# Mutations in a minibinder against a CheW-like domain

The target was a CheW-like domain-containing protein from Erythrobacteraceae.

Target sequence: MTGDLFLVAEIGGRTVAVPAADVASVSELEKTTAVPGAPEWIEGIGTQRSRALTVIDACKAIGIEGPDDGQVPDARCIVFVCEGHQYALRCDRILDVTPAESLSGEAPKGLGALWLTATAGVVETAFGPALRLDLPACVAGPDRIAA

Starting binder sequence: SRKKEAYRIIKKLAKDYKKWKKRAIKRGKKPLSRKRYIRKVLLEYAYDGRITFQFAVFAVKILEAMPN

The predicted pose of the binder on its target:
């Protein structure tokens, strides 16, 4: 019996999972150019095979502190489409694409509003429990909780 | 068909696994399982652009449904 496939990654020291069906590609971007006046979680505009993508810093989008150990982000981004626009999510590490089981019920206790509003559930993976990342929340950024 | 192509790549990688496993054991290393090795290589192919990411995901679904 196989579970659904998830892309498993690390963001801000936590294990996250994204349904593999929601991922357009995983790749390094050719060029990233900062956009003056863009929100802080928007790194800029990148390109992939001549296509423009909005590049998102995952920790800033969620509203959390990045890794403390000076870890360089993964060179590969998680590329996805949200409301007809292409985005590239920059995360700490991409770990695997593997079968995993979505768990019904509770988010971990003490998660906090920033993680809770960026999480669409919990997934049991070979790397332990993972927060199912809500990609639209990453597009919206940390101000999603101000309403 | 897409399914036939996935089986063909998986079969080729299963042959490659046999050689890779023997080399890992000779070097005193614990080898990955057959499914983990094939999954790893399929994803590497996608990351390198040899296949699309969604084809790699499709092939992994087939692989994971196969008996061990």
């Amino acid at each position: 019996m196989t579970g659904d496939l998830f892309l498993v990654a690390e963001i801000g020291g936590r294990t996250v999972a994204v349904p593999a069906a929601d991922v357009a590609s995983v790749s390094e971007l050719e060029k990233t150019t900062a956009v003056p006046g863009a929100p802080e979680w928007i790194e800029g505009i990148g390109t992939q095979r001549s296509r423009a993508l909005t590049v998102i810093d995952a920790c800033k989008a969620i509203g959390i502190e990045g890794p403390d150990d000076g870890q360089v982000p993964d060179a590969r981004c998680i590329v996805f489409v949200c409301e007809g626009h292409q985005y590239a999510l920059r995360c700490d590490r991409i770990l695997d694409v593997t079968p995993a089981e979505s768990l019904s019920g509770e988010a971990p206790k003490g998660l906090g509003a920033l993680w809770l509003t960026a999480t669409a559930g919990v997934v049991e993976t070979a790397f332990g429990p993972a927060l199912r990342l809500d990609l639209p929340a990453c597009v919206a950024g940390p101000d999603r909780i101000a309403a | 068909s897409r399914k036939k192509e996935a089986y063909r790549i998986i079969k080729k990688l299963a042959k490659d696994y046999k050689k890779w496993k023997k080399r890992a054991i000779k070097r005193g290393k614990k080898p990955l399982s057959r499914k983990r090795y094939i999954r790893k290589v399929l994803l590497e192919y996608a990351y390198d652009g040899r296949i699309t990411f969604q084809f790699a995901v499709f092939a992994v679904k087939i692989l994971e449904a196969m008996p061990n």

All structures and binding outcomes described here were computed, and none was measured.

## Arg39→Trp

Once Arg39→Trp was made, the predicted interaction with the target was severely undermined. Arg39, in the binder's second helix, had formed a salt bridge with target Asp96, hydrogen-bonded to the Val97 backbone and rested against Thr98. The variant could not be placed reliably, plausibly because tryptophan offered no charge to pair with Asp96.

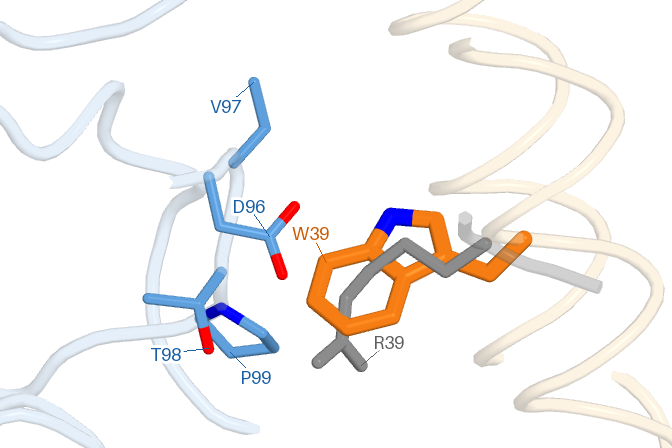
Arg39→Trp, with the old side chain in gray, the new one in orange and target Asp96 to Pro99 in blue. The close-ups each come from a single predicted structure, whose polar contacts are dashed; a bond that most other predictions lack is treated as absent in the text.

## Phe53→Ile

Carrying Phe53→Ile, the binder was greatly impaired in predicted binding relative to the parent sequence. Phe53, in the third helix, had lain against target Val23, Ser25, Val26 and Val97. No dependable binding mode emerged, suggesting that a smaller, branched side chain could not cover this largely nonpolar patch.

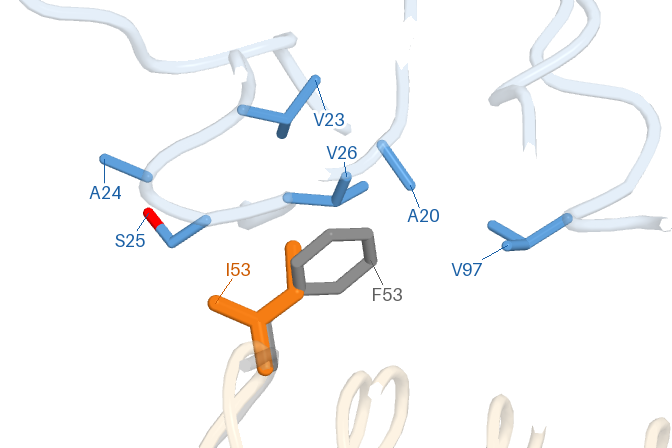
Phe53→Ile, overlaid on the parent's pose, with target Val23, Ser25, Val26 and Val97.

## Val57→Glu + Lys61→Gln

Under Val57→Glu + Lys61→Gln, computed affinity went down sharply. These third-helix residues had touched target Ala20 and Leu5, respectively, and the variant's placement was uncertain. A carboxylate beside nonpolar Ala20 may have been costly, but the two effects could not be separated.

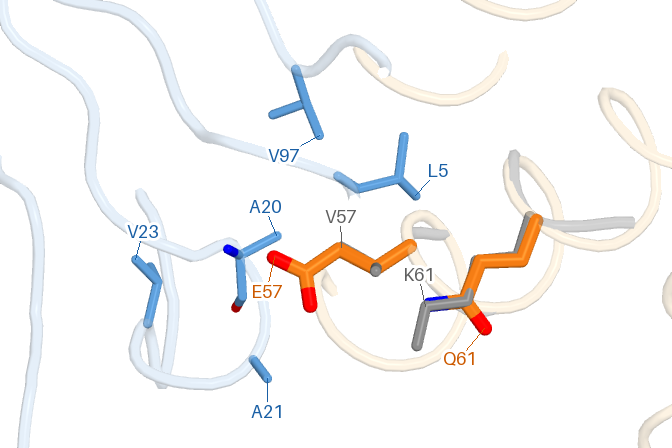
Val57→Glu + Lys61→Gln, overlaid on the parent's pose, with target Leu5 and Ala20.

## Leu43→Glu

The Leu43→Glu variant's predicted affinity decreased markedly. Leu43, in the second helix, had made hydrophobic contact with target Val97. Glutamate gave no trustworthy complex, perhaps because burying its charge meant shedding water without compensation.

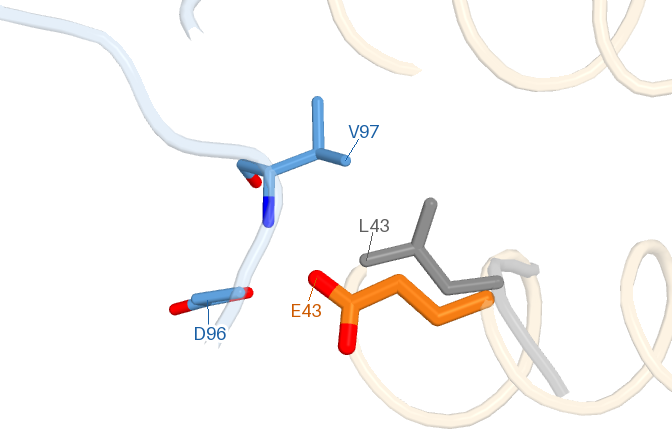
Leu43→Glu, overlaid on the parent's pose, with target Asp96 and Val97.

## Arg39→Ser + Gln54→Phe

The Arg39→Ser + Gln54→Phe mutations severely compromised modelled affinity, leaving the binding mode unresolved. Serine was probably too short to reach target Asp96, while phenylalanine could not reproduce the hydrogen bonds from third-helix Gln54 to the target backbone at Ala20 and Val23. Either change might have sufficed.

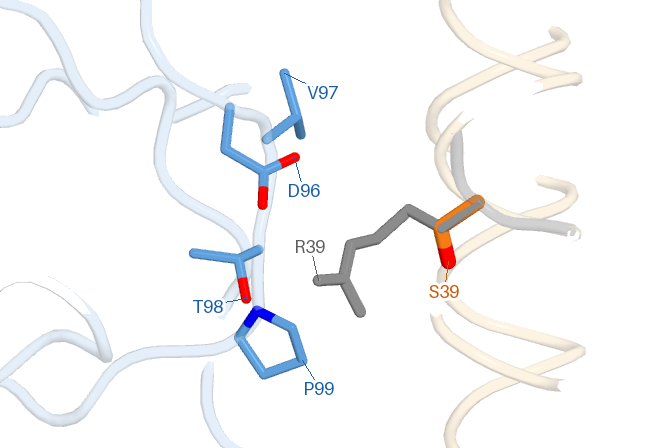
Arg39→Ser, overlaid on the parent's pose, with target Asp96 to Pro99.

## Glu64→Trp

Once Glu64→Trp was made, the computed interaction was weakened. Glu64, in the third helix, had leaned on target Thr2 and Pro99. The new contacts could not be assigned, although a bulky, rigid indole may have fitted poorly there.

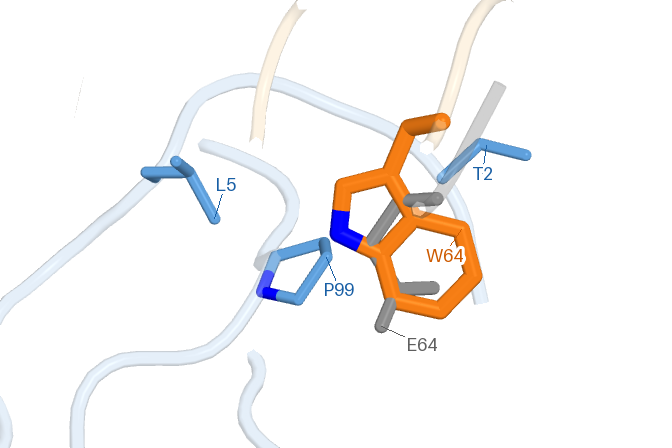
Glu64→Trp with target Thr2, Leu5 and Pro99.

## Phe53→Lys

Carrying Phe53→Lys, the binder was expected to bind far less well than the parent sequence. Its position on the target became uncertain. A flexible, charged side chain presumably made a poor substitute for the ring among the target's valines.

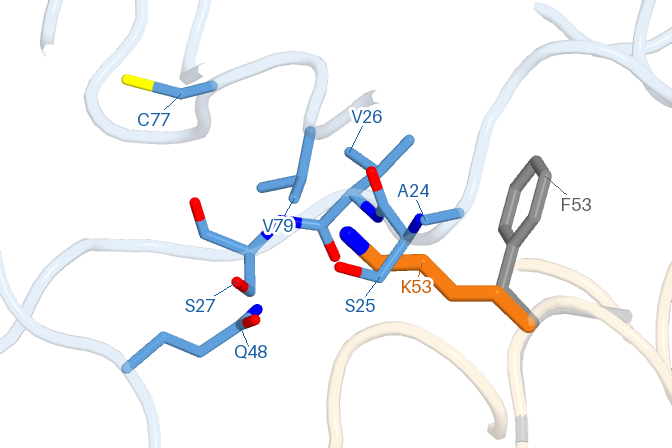
Phe53→Lys, overlaid on the parent's pose, with target Ala24 to Ser27, Gln48, Cys77 and Val79.

## Phe53→Leu

Under Phe53→Leu, predicted affinity fell steeply, again without a credible bound structure. Leucine, like isoleucine, remained hydrophobic, so the patch around target Val23, Val26 and Val97 appeared to require the breadth of an aromatic ring as well.

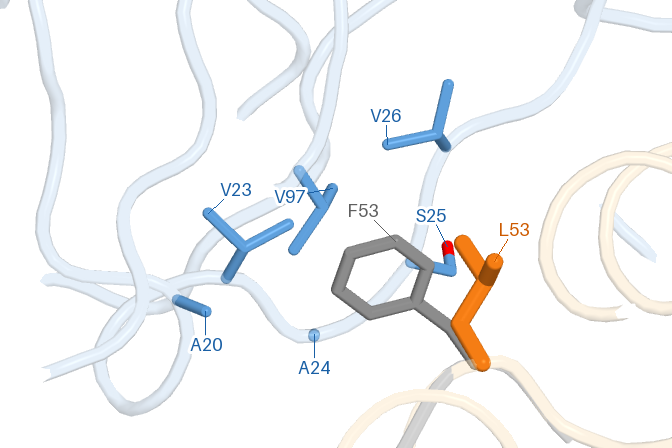
Phe53→Leu, overlaid on the parent's pose, with target Val23, Ser25, Val26 and Val97.

## Lys61→Glu

The Lys61→Glu variant's modelled affinity decreased. Lys61 had contacted target Leu5, probably through its methylene groups. The variant's geometry was uncertain, but glutamate's shorter nonpolar stem and negative charge may both have been unfavorable against this acidic target.

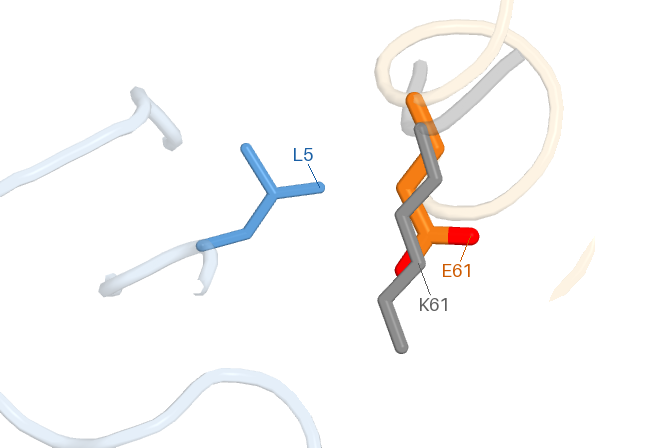
Lys61→Glu with target Leu5.

## Gln54→Asp

The Gln54→Asp mutation heavily compromised predicted affinity, and no reliable complex was obtained. Aspartate is shorter than glutamine and lacks its hydrogen-bond donor, so it probably could not maintain the bonds to the target backbone at Ala20 and Val23.

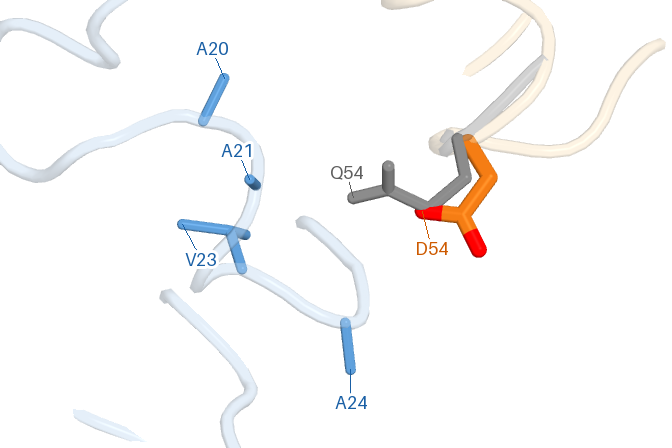
Gln54→Asp, overlaid on the parent's pose, with target Ala20 and Val23.

## Arg39→Gln

Once Arg39→Gln was made, the predicted interaction was undermined, though less than with tryptophan. Its contacts remained unresolved. Glutamine can donate hydrogen bonds but cannot form a salt bridge with target Asp96, which may explain the intermediate loss. The starting design remained the parent sequence.

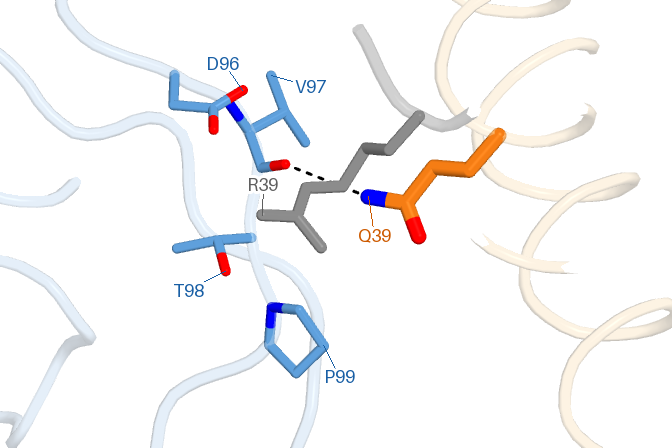
Arg39→Gln with target Asp96 to Pro99.

## Ala59→Ile

Carrying Ala59→Ile, the binder was greatly improved in predicted binding and became the parent sequence. Neither residue at this third-helix position touched the target consistently. Elsewhere, binder Arg36 gained packing and a salt bridge with target Asp96, and binder Leu43 shifted from Val97 to Asp96. The larger side chain may have acted indirectly, by adjusting how the binder's helices fitted together.

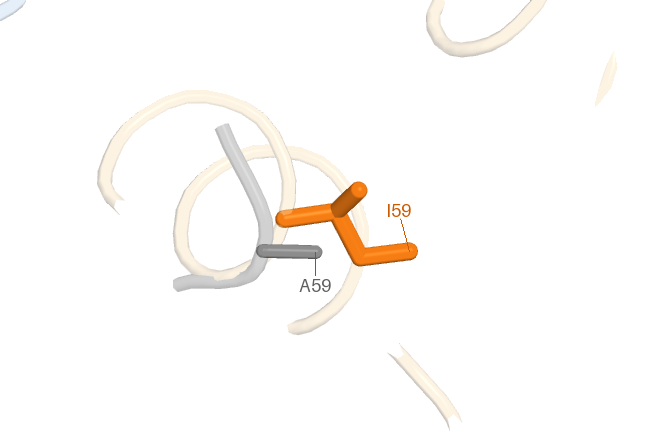
Ala59→Ile, with no target residue near enough to be drawn.

## Arg39→Tyr

Under Arg39→Tyr, computed affinity dropped far below that of the new parent sequence, and the binder could not be positioned with confidence. Like the earlier replacements, tyrosine was uncharged, reinforcing the inference that target Asp96 and the Val97 backbone favored arginine's charge and reach.

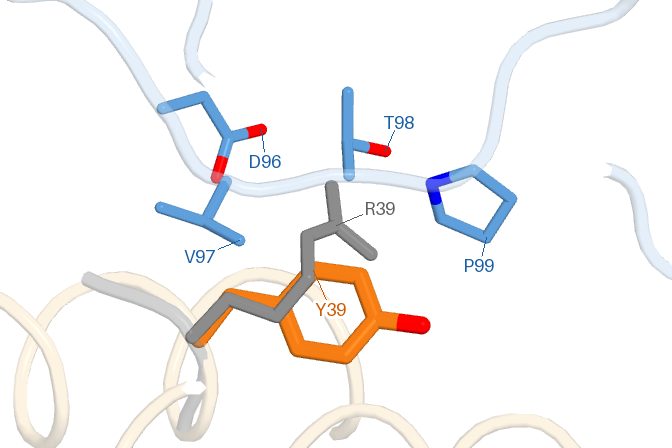
Arg39→Tyr, overlaid on the parent's pose, with target Asp96 to Pro99.

## Glu64→Met + Met66→Gln

The Glu64→Met + Met66→Gln variant's predicted affinity increased, and both mutations were carried forward. Met64 kept the contact with target Pro99, and binder Val57 gained one with Leu5. Binder loop residue 66 had no persistent target contact before or after. Flexible, nonpolar methionine may have suited proline better than glutamate or bulky tryptophan did, but neither mutation was tested alone.

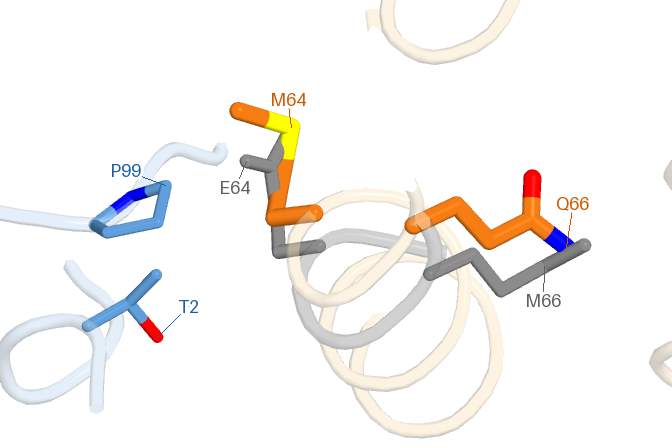
Glu64→Met + Met66→Gln with target Thr2 and Pro99.

## Phe53→Tyr + Val60→Met

The Phe53→Tyr + Val60→Met mutations compromised modelled affinity and were not retained. Tyr53 hydrogen-bonded to the target's Ala20 backbone and touched Ala24, but lost phenylalanine's contacts with Leu7 and Val97. Met60, also in the third helix, kept target Leu5 and reached Val97.

Binder Arg39 lost its Asp96 salt bridge and Gln54 its bond to Ala20. New hydrogen bonds, from binder Arg39 to Thr98 and binder Lys40 to the Leu95 backbone, apparently did not compensate. Neither mutation could be singled out as the cause.

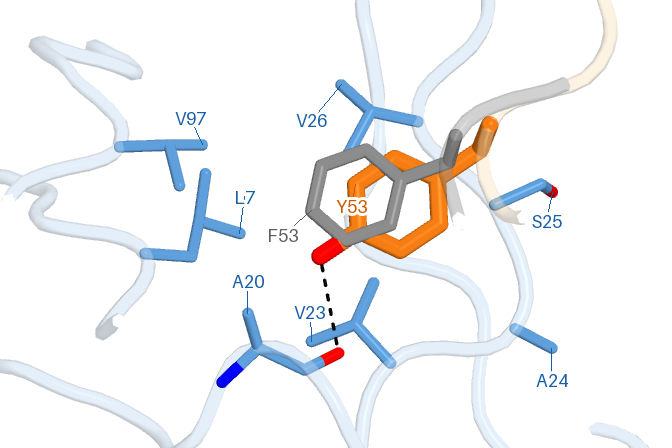
Phe53→Tyr with target Leu7, Ala20, Val23 to Val26 and Val97.

## Thr52→Asp

Once Thr52→Asp was made, the computed interaction was strongly undermined. Neither side chain at this loop position engaged the target steadily. Binder Arg36 nevertheless lost its hold on Asp96 and Arg39 its contact with Thr98, while Leu43 regained target Val97. The effect seemed indirect, and the contacts did not reveal its origin.

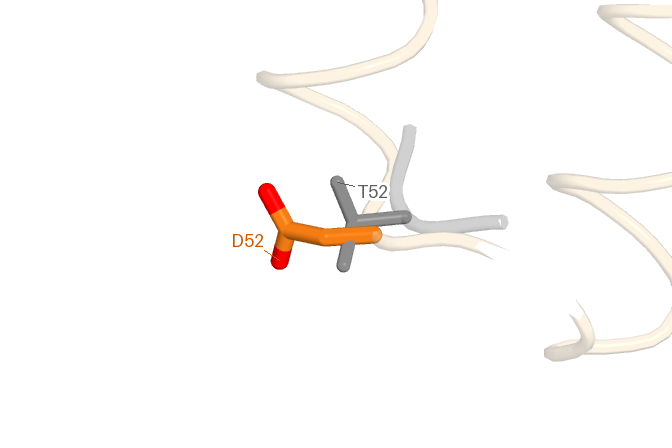
Thr52→Asp, with no target residue near enough to be drawn.

## Tyr47→Ile

Carrying Tyr47→Ile, the binder was improved in predicted binding and replaced the parent sequence. Tyr47, in the second helix, had lain against target Ser27, Glu28 and Arg76, hydrogen-bonding to Glu28. Ile47 instead met Val26 and Arg76, while binder Leu43 gained target Ile94 and binder Val57 lost Leu5. Compact hydrophobic packing apparently outweighed the lost hydrogen bond.

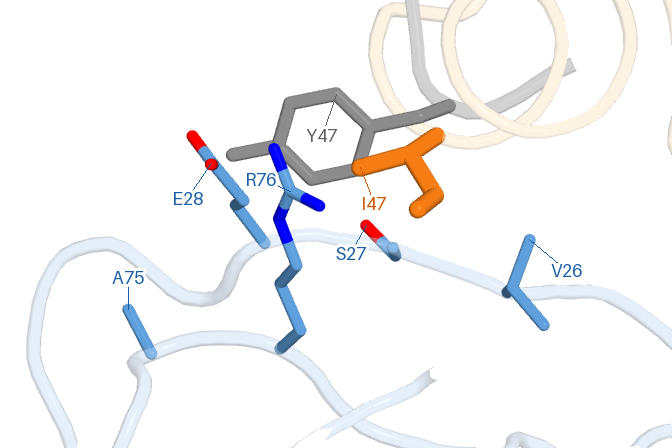
Tyr47→Ile with target Val26, Ser27, Glu28 and Arg76.

## Ala46→Pro

Under Ala46→Pro, expected affinity went down sharply. Both residues only grazed target Val26, but proline lacks a backbone amide hydrogen and probably distorted the second helix. Consistent with this, binder Arg39 lost its bond to the Val97 backbone, and Leu43 and Ile47 separated from target Ile94 and Val26, respectively.

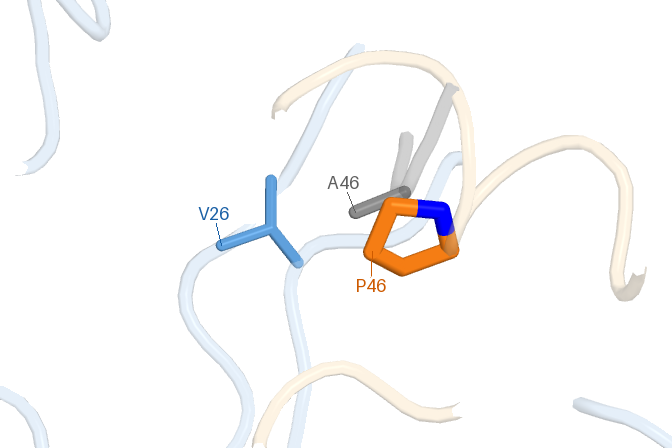
Ala46→Pro with target Val26.

## Tyr47→Ile + Ala59→Ile + Glu64→Met + Met66→Gln

The best design overall combined these four mutations. Its interface was modelled with confidence, and its predicted binding far exceeded that of the starting design.

Final binder sequence: SRKKEAYRIIKKLAKDYKKWKKRAIKRGKKPLSRKRYIRKVLLEYAIDGRITFQFAVFIVKILMAQPN

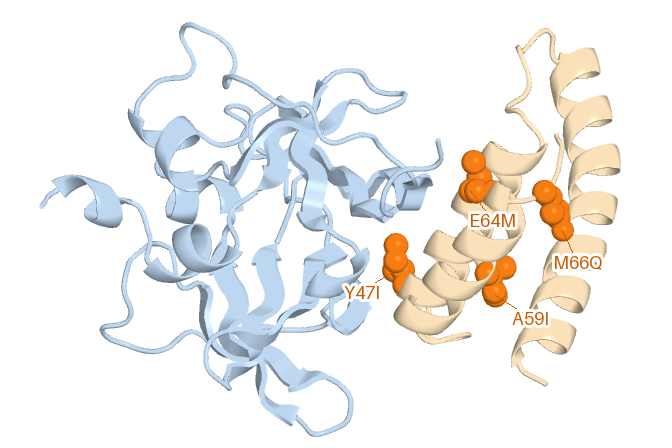
The final complex, with the target in pale blue, the binder in pale orange and the mutated side chains as orange spheres.

In the binder's second helix, the predictions favored arginines at 36 and 39 to pair with target Asp96 and bond to the neighboring backbone. They also favored aliphatic residues at 43 and 47, against target Ile94 and Val26. Binder Glu44, never varied, formed a salt bridge with target Arg76.

In the third helix, they favored phenylalanine at 53 on the valine-rich patch and glutamine at 54 for backbone hydrogen bonds. Nonpolar surface from Val57, Val60, the Lys61 stem and Met64 covered target Ala20, Leu5 and Pro99, while isoleucine at 59 helped without steady target contact.

The predictions argued against replacing Arg39, Phe53 or Gln54, introducing acidic residues at 43, 52, 54, 61 and possibly 57, and placing tryptophan at 64 or proline at 46.